# Changing a nanobody's interface with a VOC family protein

The target is a VOC family protein from Actinomycetota, or possibly one domain of it. Every structure and every effect on binding described here is predicted by computation, not measured.

Target sequence: MRVELRALRLADPPERWEALGFDVSDASCDLGGVRLQLGARGSGITGWTLSGIAVGTREIDGLETEVAGEVSPPEAATHPNGALAVDHVVVTTPDFERTATALDVAGMSLRRVVERRDGGRMGFRRLGPAILELVETKDGPSGPARFWGLVVVVDDLHALAGRLGEQLASIRDAVQPGRRIATLRASAGLGEAVAFISPERH

Starting nanobody (VHH): EVQLVESGGGLVQTGGSLRLSCTASGSISDFNYMGWYRQVPGTQYELVAGIFSNGSTDYEDSVKGRFTISRDNAKNTLYLQMNSLKPEDTGMYYCAGLYLGSEDDSWGQGTQVTVSS

In silico complex, binder last:
């Protein structure tokens, strides 16, 4: 059974996501089979919901985890800002091997690992509609894995730039050939890092 | 692509201070994380201090309390204030910017810091 990302819990107030042009209903924002559950207590991304993992799983190396029961995937939602899907959820860890092992035990073996210039590693695993990206924080303090942010696919990144103005950083080439990406600036007031990426070739 | 240029390195006596600057050709608010790294030739890079876009900071244990990372988005500049310098702080200091969801990063050319006895 394949492990899939079903939801992310975010502490951001729903109105901040609405202000960025997302369609929000009942404190939820649906992005291509992943539900963002807004208004959670805490800061940033506070947890995730996975299907295809062992019932009763409560955490994976400190990442607060819920197991999806028998629930329908979110319907595709139309967003005024053109958002389509979650492309990546990004997790940091001070101990790459420990976190990678915990993910493997949960059925989420990393499929690709690369090394950055600083010797830190990045690992990747598809979780249904989205990709898990694990980033090693070399020389950071000991501690659990933590959610850093997410990358959202948007149908027209230039139109988004027009809508968001100064809240969106300059559009640049993504590492994937043919894709473009832009960072959402901290001035947008979200508690987690967010970036917007153009679709894969369409 | 954003270019990063470090300045402010030099020779300083033990116990002295230096302030490093890293000026970007574009907006530093485009990066989700920026950091100062140091290297003695033939060794691995070592993160010295980093700052997330939300203002959270990380420091290597040996510099905690002596070094302070900060940024000025209006001037597109990242700073490292280095106080109480020790000979073991000697090295080439690099400014780097990282993006969420990208394998690429931007690195400067480095600025030399030399701390004499």
């Amino acid at each position: 059974m394949r492990v899939e990302l079903r939801a992310l819990r975010l502490a951001d107030p729903p109105e901040r996501w609405e202000a960025l042009g997302f369609d929000v209903s009942d404190a939820s924002c649906d992005l291509g089979g992943v539900r963002l559950q807004l208004g959670a207590r805490g800061s940033g991304i506070t947890g995730w919901t996975l299907s295809g993992i062992a019932v009763g799983t409560r955490e994976i190396d400190g990442l607060e985890t819920e197991v999806a029961g028998e629930v329908s995937p979110p319907e595709a939602a139309t967003h005024p800002n053109g958002a389509l899907a979650v492309d990546h959820v990004v997790v940091t860890t001070p101990d790459f091997e420990r976190t990678a092992t915990a993910l493997d035990v949960a059925g989420m073996s990393l499929r690709r690992v690369v090394e950055r210039r600083d010797g830190g590693r990045m690992g990747f695993r598809r979780l249904g509609p989205a990709i898990l990206e694990l980033v090693e924080t070399k020389d950071g303090p000991s501690g659990p894995a933590r959610f850093w942010g997410l990358v959202v696919v948007v149908d027209d990144l230039h139109a988004l730039a027009g809508r968001l103005g100064e809240q969106l950083a300059s559009i640049r080439d993504a590492v994937q050939p043919g894709r473009r990406i832009a960072t959402l600036r901290a001035s947008a007031g979200l508690g987690e890092a967010v970036a917007f990426i153009s679709p894969e070739r369409h | 692509e954003v270019q990063l240029v470090e300045s402010g390195g030099g020779l300083v006596q033990t116990g002295g201070s230096l302030r490093l600057s890293c000026t970007a050709s574009g907006s530093i608010s485009d990066f989700n994380y920026m950091g100062w790294y140091r290297q003695v030739p033939g060794t691995q890079y070592e993160l010295v201090a980093g700052i997330f876009s939300n203002g959270s900071t990380d420091y290597e244990d040996s510099v905690k309390g002596r070094f302070t990372i900060s940024r000025d988005n209006a001037k597109n500049t990242l700073y490292l204030q280095m106080n109480s310098l020790k000979p073991e702080d000697t090295g080439m200091y690099y400014c780097a910017g990282l993006y969420l969801g990208s394998e690429d990063d931007s690195w400067g050319q480095g600025t030399q810091v030399t701390v004499s006895s």

The binder's CDR3 sets L100 into a hydrophobic patch on the target's strands, while E103 pairs with target R112 and Y99 lies against target R172. Binder N32, Y33 and F52 gather around target W148, and binder S29 and D30 engage target R185. The framework takes part too, with Y37, Y45 and W107 meeting the target loop that carries R117 and D118. This design is the first incumbent, the best so far, on which changes are made.

## 1. L to Y at position 100 and G to R at position 101

In CDR3, L100 rests on target V90, W148 to V151, A193 and V194, while G101 only grazes target V90, E133 and V151. The modelled interaction gets much weaker, and the incumbent stays. The variant cannot be placed reliably on the target. The added bulk may crowd the patch, but the changes cannot be judged separately.

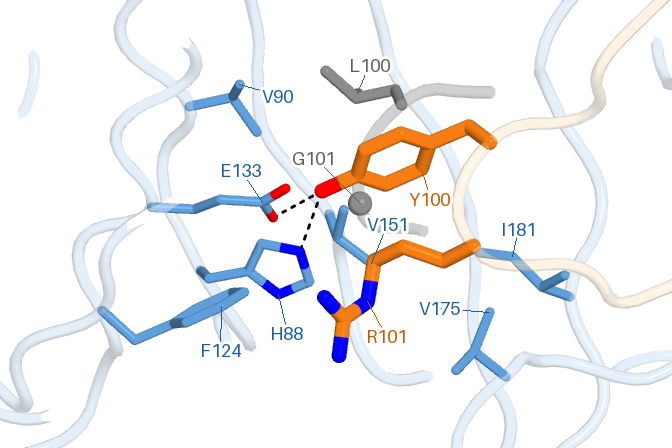
L to Y at position 100 and G to R at position 101, with old side chains gray, new ones orange and target residues, including V90, E133 and V151, blue. Each close-up shows one of several predicted models, with close polar atoms joined by dashes; the text counts only contacts that most of the models share.

## 2. F to R at position 52 and E to I at position 103

F52 in CDR2 leans on target W148. E103 in CDR3 forms a salt bridge with target R112 and touches target V114, M122 and F124. Together the changes greatly weaken the modelled interaction, and neither is kept. No dependable binding arrangement emerges. Losing the aromatic contact, the charge pair or both could explain this.

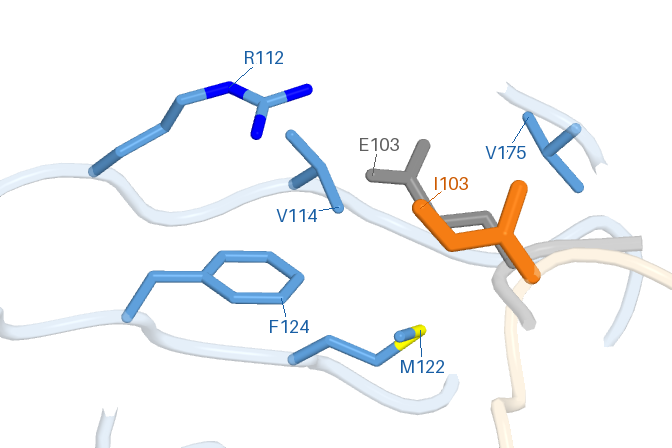
E to I at position 103, with target R112, V114, M122 and F124.

## 3. N to D at position 32

N32 in CDR1 sits against target W148. With aspartate there, the modelled interaction is far weaker, so the starting design remains the incumbent. The variant's placement is too uncertain to give contacts. Since the shape hardly changes, the new charge or the lost hydrogen-bond donor may be costly in this background.

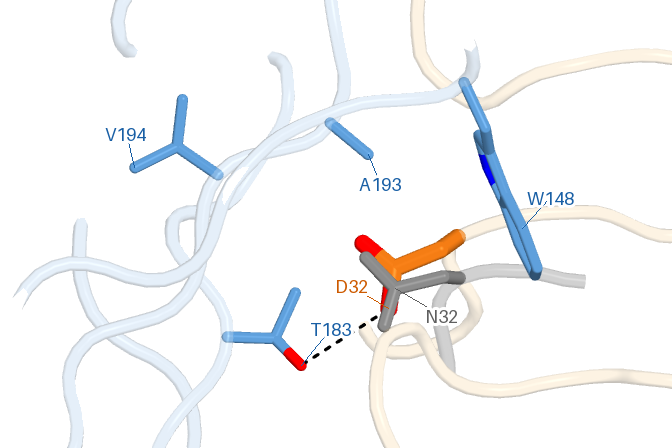
N to D at position 32, with target W148, T183, A193 and V194.

## 4. E to D at position 103

This change shortens the binder side chain that pairs with target R112 and lies along target V114, M122 and F124. The modelled interaction weakens sharply, and the incumbent holds. There is no trustworthy complex to inspect, but negative charge alone is evidently insufficient. Glutamate's extra reach probably matters.

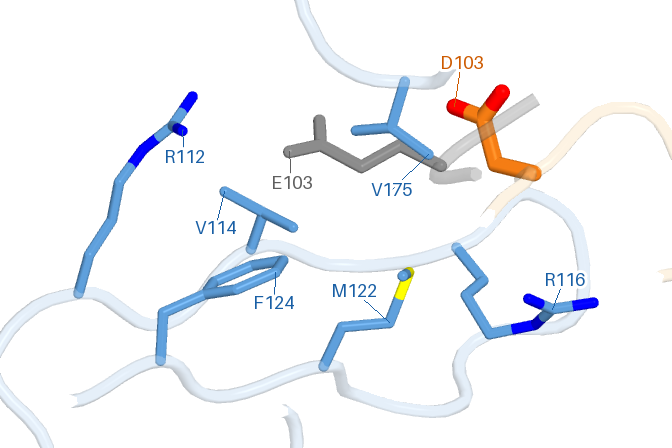
E to D at position 103, with target R112, M122 and F124.

## 5. N to Q at position 54

N54 in CDR2 just brushes target G191. The modelled interaction gets stronger, and the variant becomes the incumbent. Q54 lies against target G191 and E192 and hydrogen-bonds to the latter's backbone, suggesting that the added methylene brings the amide within reach of this loop.

Elsewhere, binder D58 gains contact with target P141 and a salt bridge with target R146. Binder Y45 loses its hydrogen bond to target R117, and binder D104 eases off target V175.

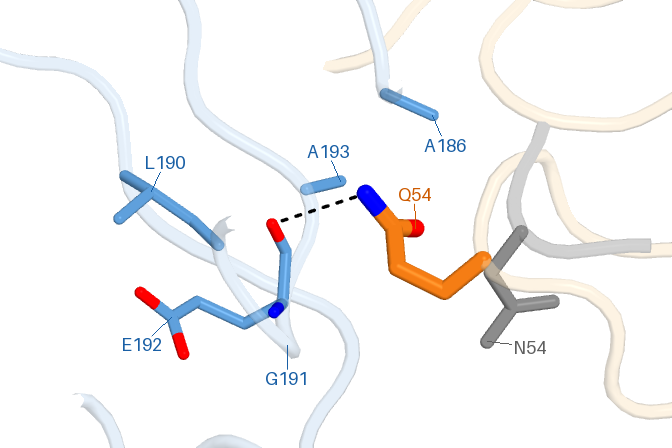
N to Q at position 54, with target L190, G191 and E192.

## 6. S to A at position 29 and F to Y at position 52

S29 in CDR1 hydrogen-bonds to target R185, and F52 in CDR2 contacts target W148. The result is a stronger modelled interaction, so both changes join Q54 in the incumbent. Binder A29 only skims target R185, binder Y52 keeps a ring against target W148, and binder D58 loses its salt bridge. These contacts do not explain the gain, and neither change can take the credit alone.

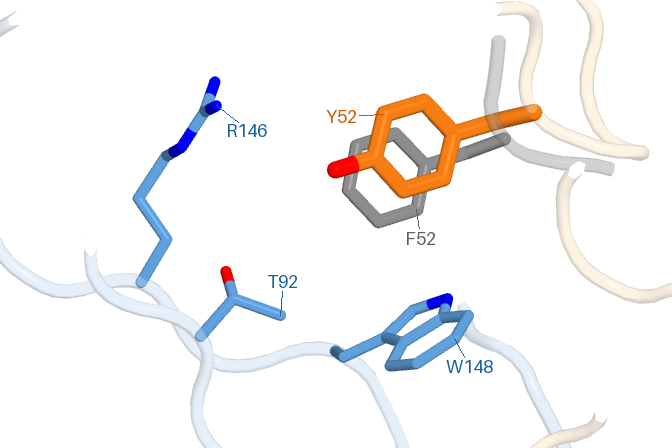
F to Y at position 52, with target T92, R146 and W148.

## 7. Q to D at position 54 and E to T at position 103

In this incumbent, Q54 lightly touches target A186 and L190 to A193, while E103 pairs with target R112 and contacts target M122, F124 and V175. The modelled interaction becomes much weaker, and both changes are dropped.

Binder D54 makes no lasting contact, and T103 retains only target M122, although binder Y45 regains its bond to target R117. Either shorter side chain may fail to reach its former partners.

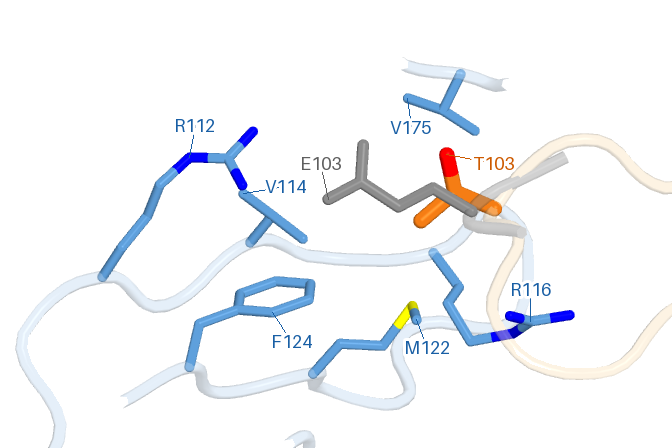
E to T at position 103, with target R112, M122, F124 and V175.

## 8. D to E at position 30

D30 in CDR1 touches target A169, forms a salt bridge with target R185 and hydrogen-bonds through its backbone to target T183. Lengthening it leaves the modelled interaction far weaker, and the incumbent keeps aspartate. E30 preserves only the backbone bond. The longer chain probably carries the carboxylate out of position for the arginine.

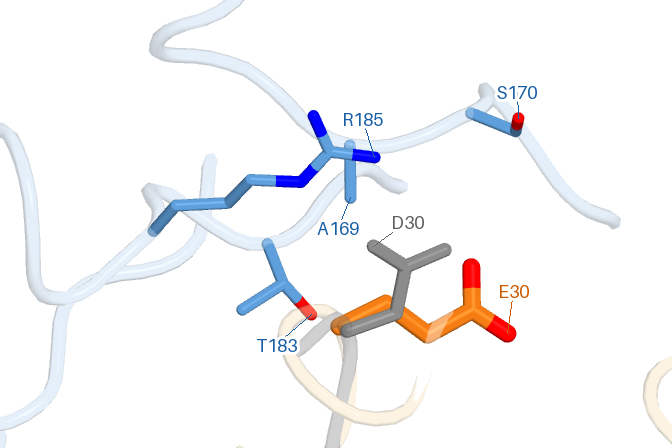
D to E at position 30, with target A169, T183 and R185.

## 9. G to F at position 101

G101 in CDR3 makes glancing contact with target E133, V151 and I181. The modelled interaction gets weaker, and glycine stays.

The binder shifts, with F101 covering target V90, W148, L150, V151 and A193 to A195, and its backbone bonding to target H88. The framework gains contacts, but binder Y33 and Y52 leave target W148, and binder D30 loses its bond to target T183. The ring seems to claim the patch that binder L100 already serves, at the expense of the other loops.

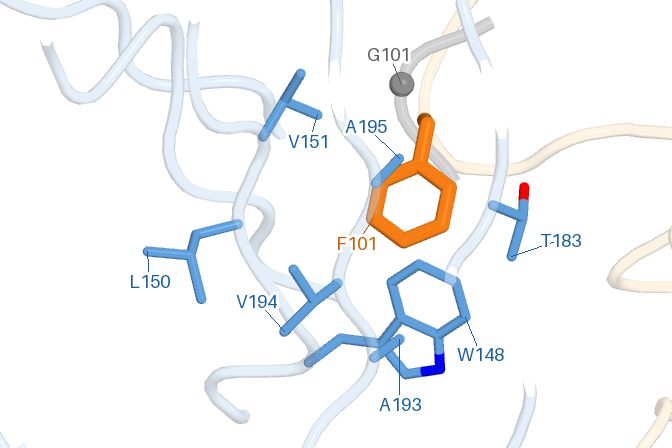
G to F at position 101, with target W148, L150, V151 and A193.

## 10. S to R at position 53 and D to S at position 105

S53 in CDR2 grazes target A186, and D105 in CDR3 just reaches target R116 and R117. A large weakening of the modelled interaction follows, and the incumbent stands. The variant finds no reliable placement. Both changes make the binder more positive, which may suit this arginine-rich surface poorly, though the bulk of R53 could also be responsible.

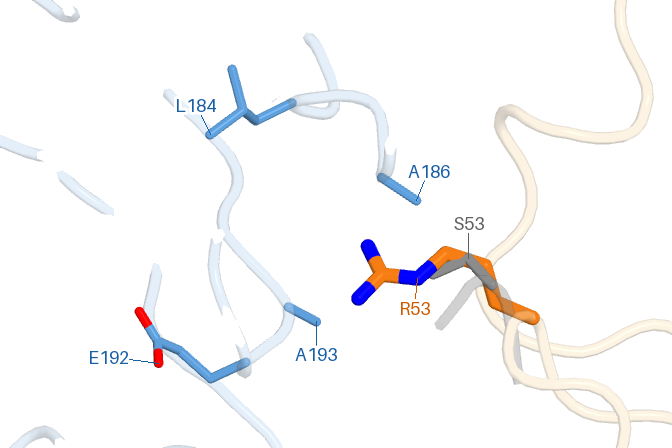
S to R at position 53, with target L184, A186, E192 and A193.

## 11. N to Q at position 32

Binder N32 still rests on target W148. The longer amide makes the modelled interaction much weaker and is not retained. Q32 keeps that contact, adds target T183 and A193, and hydrogen-bonds to the backbone of target V194. Binder Y37 also bonds to target D118, and binder L100 reaches target A195. These additions leave the loss unexplained: more contacts need not mean a better design.

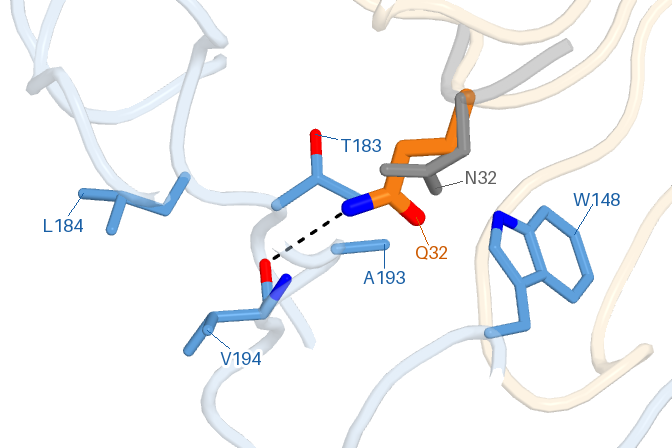
N to Q at position 32, with target W148, T183, A193 and V194.

## 12. D to G at position 104

D104 in CDR3 has only faint contact with target V175. Removing its side chain strengthens the modelled interaction, and G104 enters the incumbent.

The glycine itself is no more engaged, but neighbouring S102 now lies on target M122 and F124, with its backbone bonding to target E133. Binder E103 leaves target M122, and binder L100 loses target V194. Glycine's flexibility probably lets CDR3 settle differently against the strands.

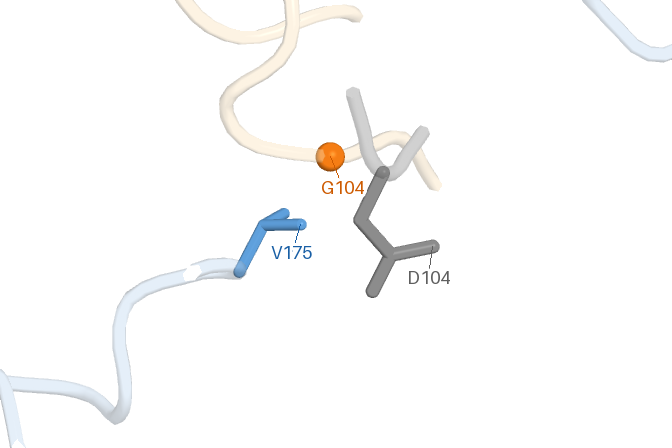
D to G at position 104, with target V175.

## 13. E to V at position 103

In the rearranged CDR3, E103 contacts target I181 and hydrogen-bonds to the backbone of target V175, while its own backbone bonds to target R172. The modelled interaction is far weaker with valine, so glutamate stays. V103 touches target V175 and I181 but makes neither hydrogen bond, and binder L100 regains target V194. Hydrophobic contact apparently cannot replace the long polar side chain.

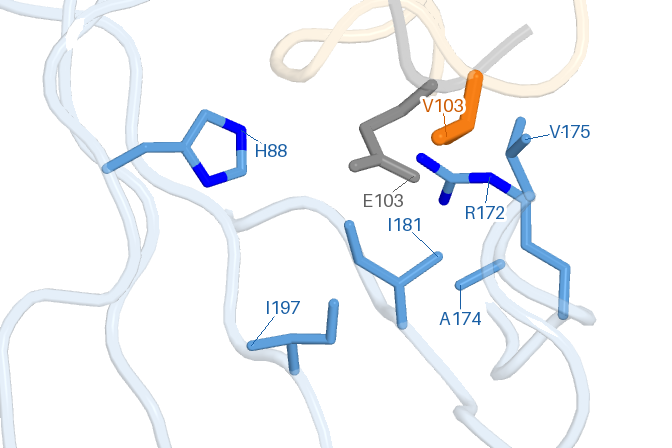
E to V at position 103, with target R172, V175 and I181.

## 14. D to M at position 105

D105 in CDR3 now has no persistent contact with the target. Methionine weakens the modelled interaction, and the incumbent is unchanged. M105 merely brushes target R116 and D118. Binder Y37, L98 and L100 gain contacts, but Q54 leaves target G191 and E192, and binder N32 leaves target A193. The cost may therefore arise indirectly, in CDR1 and CDR2.

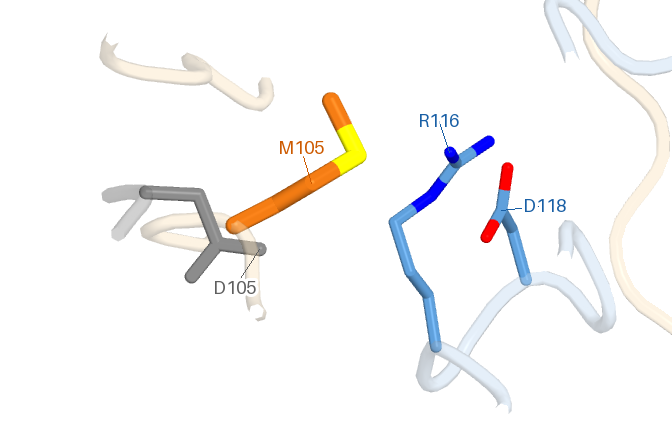
D to M at position 105, with target R116 and D118.

## 15. N to D at position 32

The change from variant 3 returns, with binder N32 now against target W148 and A193. The modelled interaction stays about the same, and the incumbent keeps asparagine. D32 holds both contacts. Binder Y37 and L47 gain contacts, Q44 loses its bond to target K138, and binder D58 leaves target P141 and nears the like-charged target D139. The contrast with variant 3 suggests that the intervening changes make aspartate tolerable.

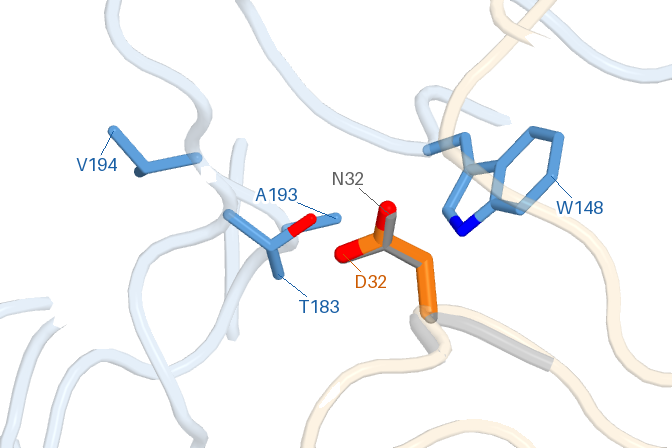
N to D at position 32, with target W148, T183 and A193.

## The final design

Variant 12 is the best overall, with a confidently predicted interface and a far stronger modelled interaction than the start. It carries S to A at position 29, F to Y at position 52, N to Q at position 54 and D to G at position 104.

Final sequence: EVQLVESGGGLVQTGGSLRLSCTASGSIADFNYMGWYRQVPGTQYELVAGIYSQGSTDYEDSVKGRFTISRDNAKNTLYLQMNSLKPEDTGMYYCAGLYLGSEGDSWGQGTQVTVSS

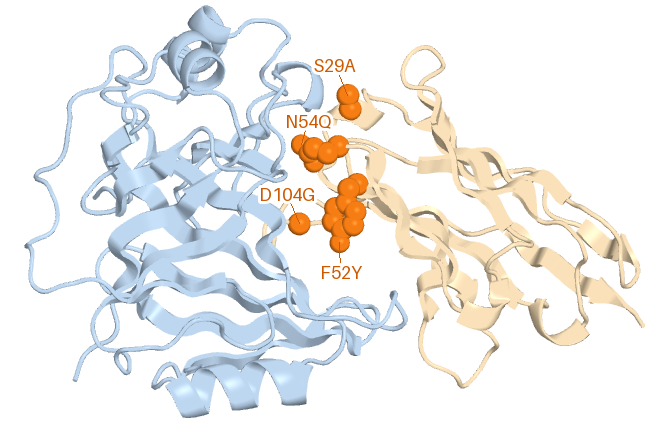
The whole final complex, with the target pale blue, the binder pale orange and side chains that differ from the start as orange spheres.

## What this target wants from a binder

The predictions favor a hydrophobic centre with precisely sized polar residues around it. Binder L100 fills the patch around target V90, W148 and L150, while binder N32, Y33 and Y52 flank the tryptophan. Framework Y45 and W107 meet target R117 and D118. Binder Y52 and A29 are supported only as a pair.

On the binder, the favored choices are aspartate at 30 for target R185, glutamine at 54 for the loop at target G191 and E192, and glutamate at 103 in either CDR3 arrangement. Glycine is preferred at 101 and at 104, where it appears to let binder S102 reach target M122, F124 and E133.

The predictions argue against lengthening binder positions 30 or 32, shortening 103 or making it hydrophobic, adding bulk at 101, and placing methionine at 105. Every variant with an added arginine fares much worse, though each carries a second change. Aspartate at 32 depends on its background and is at best neutral.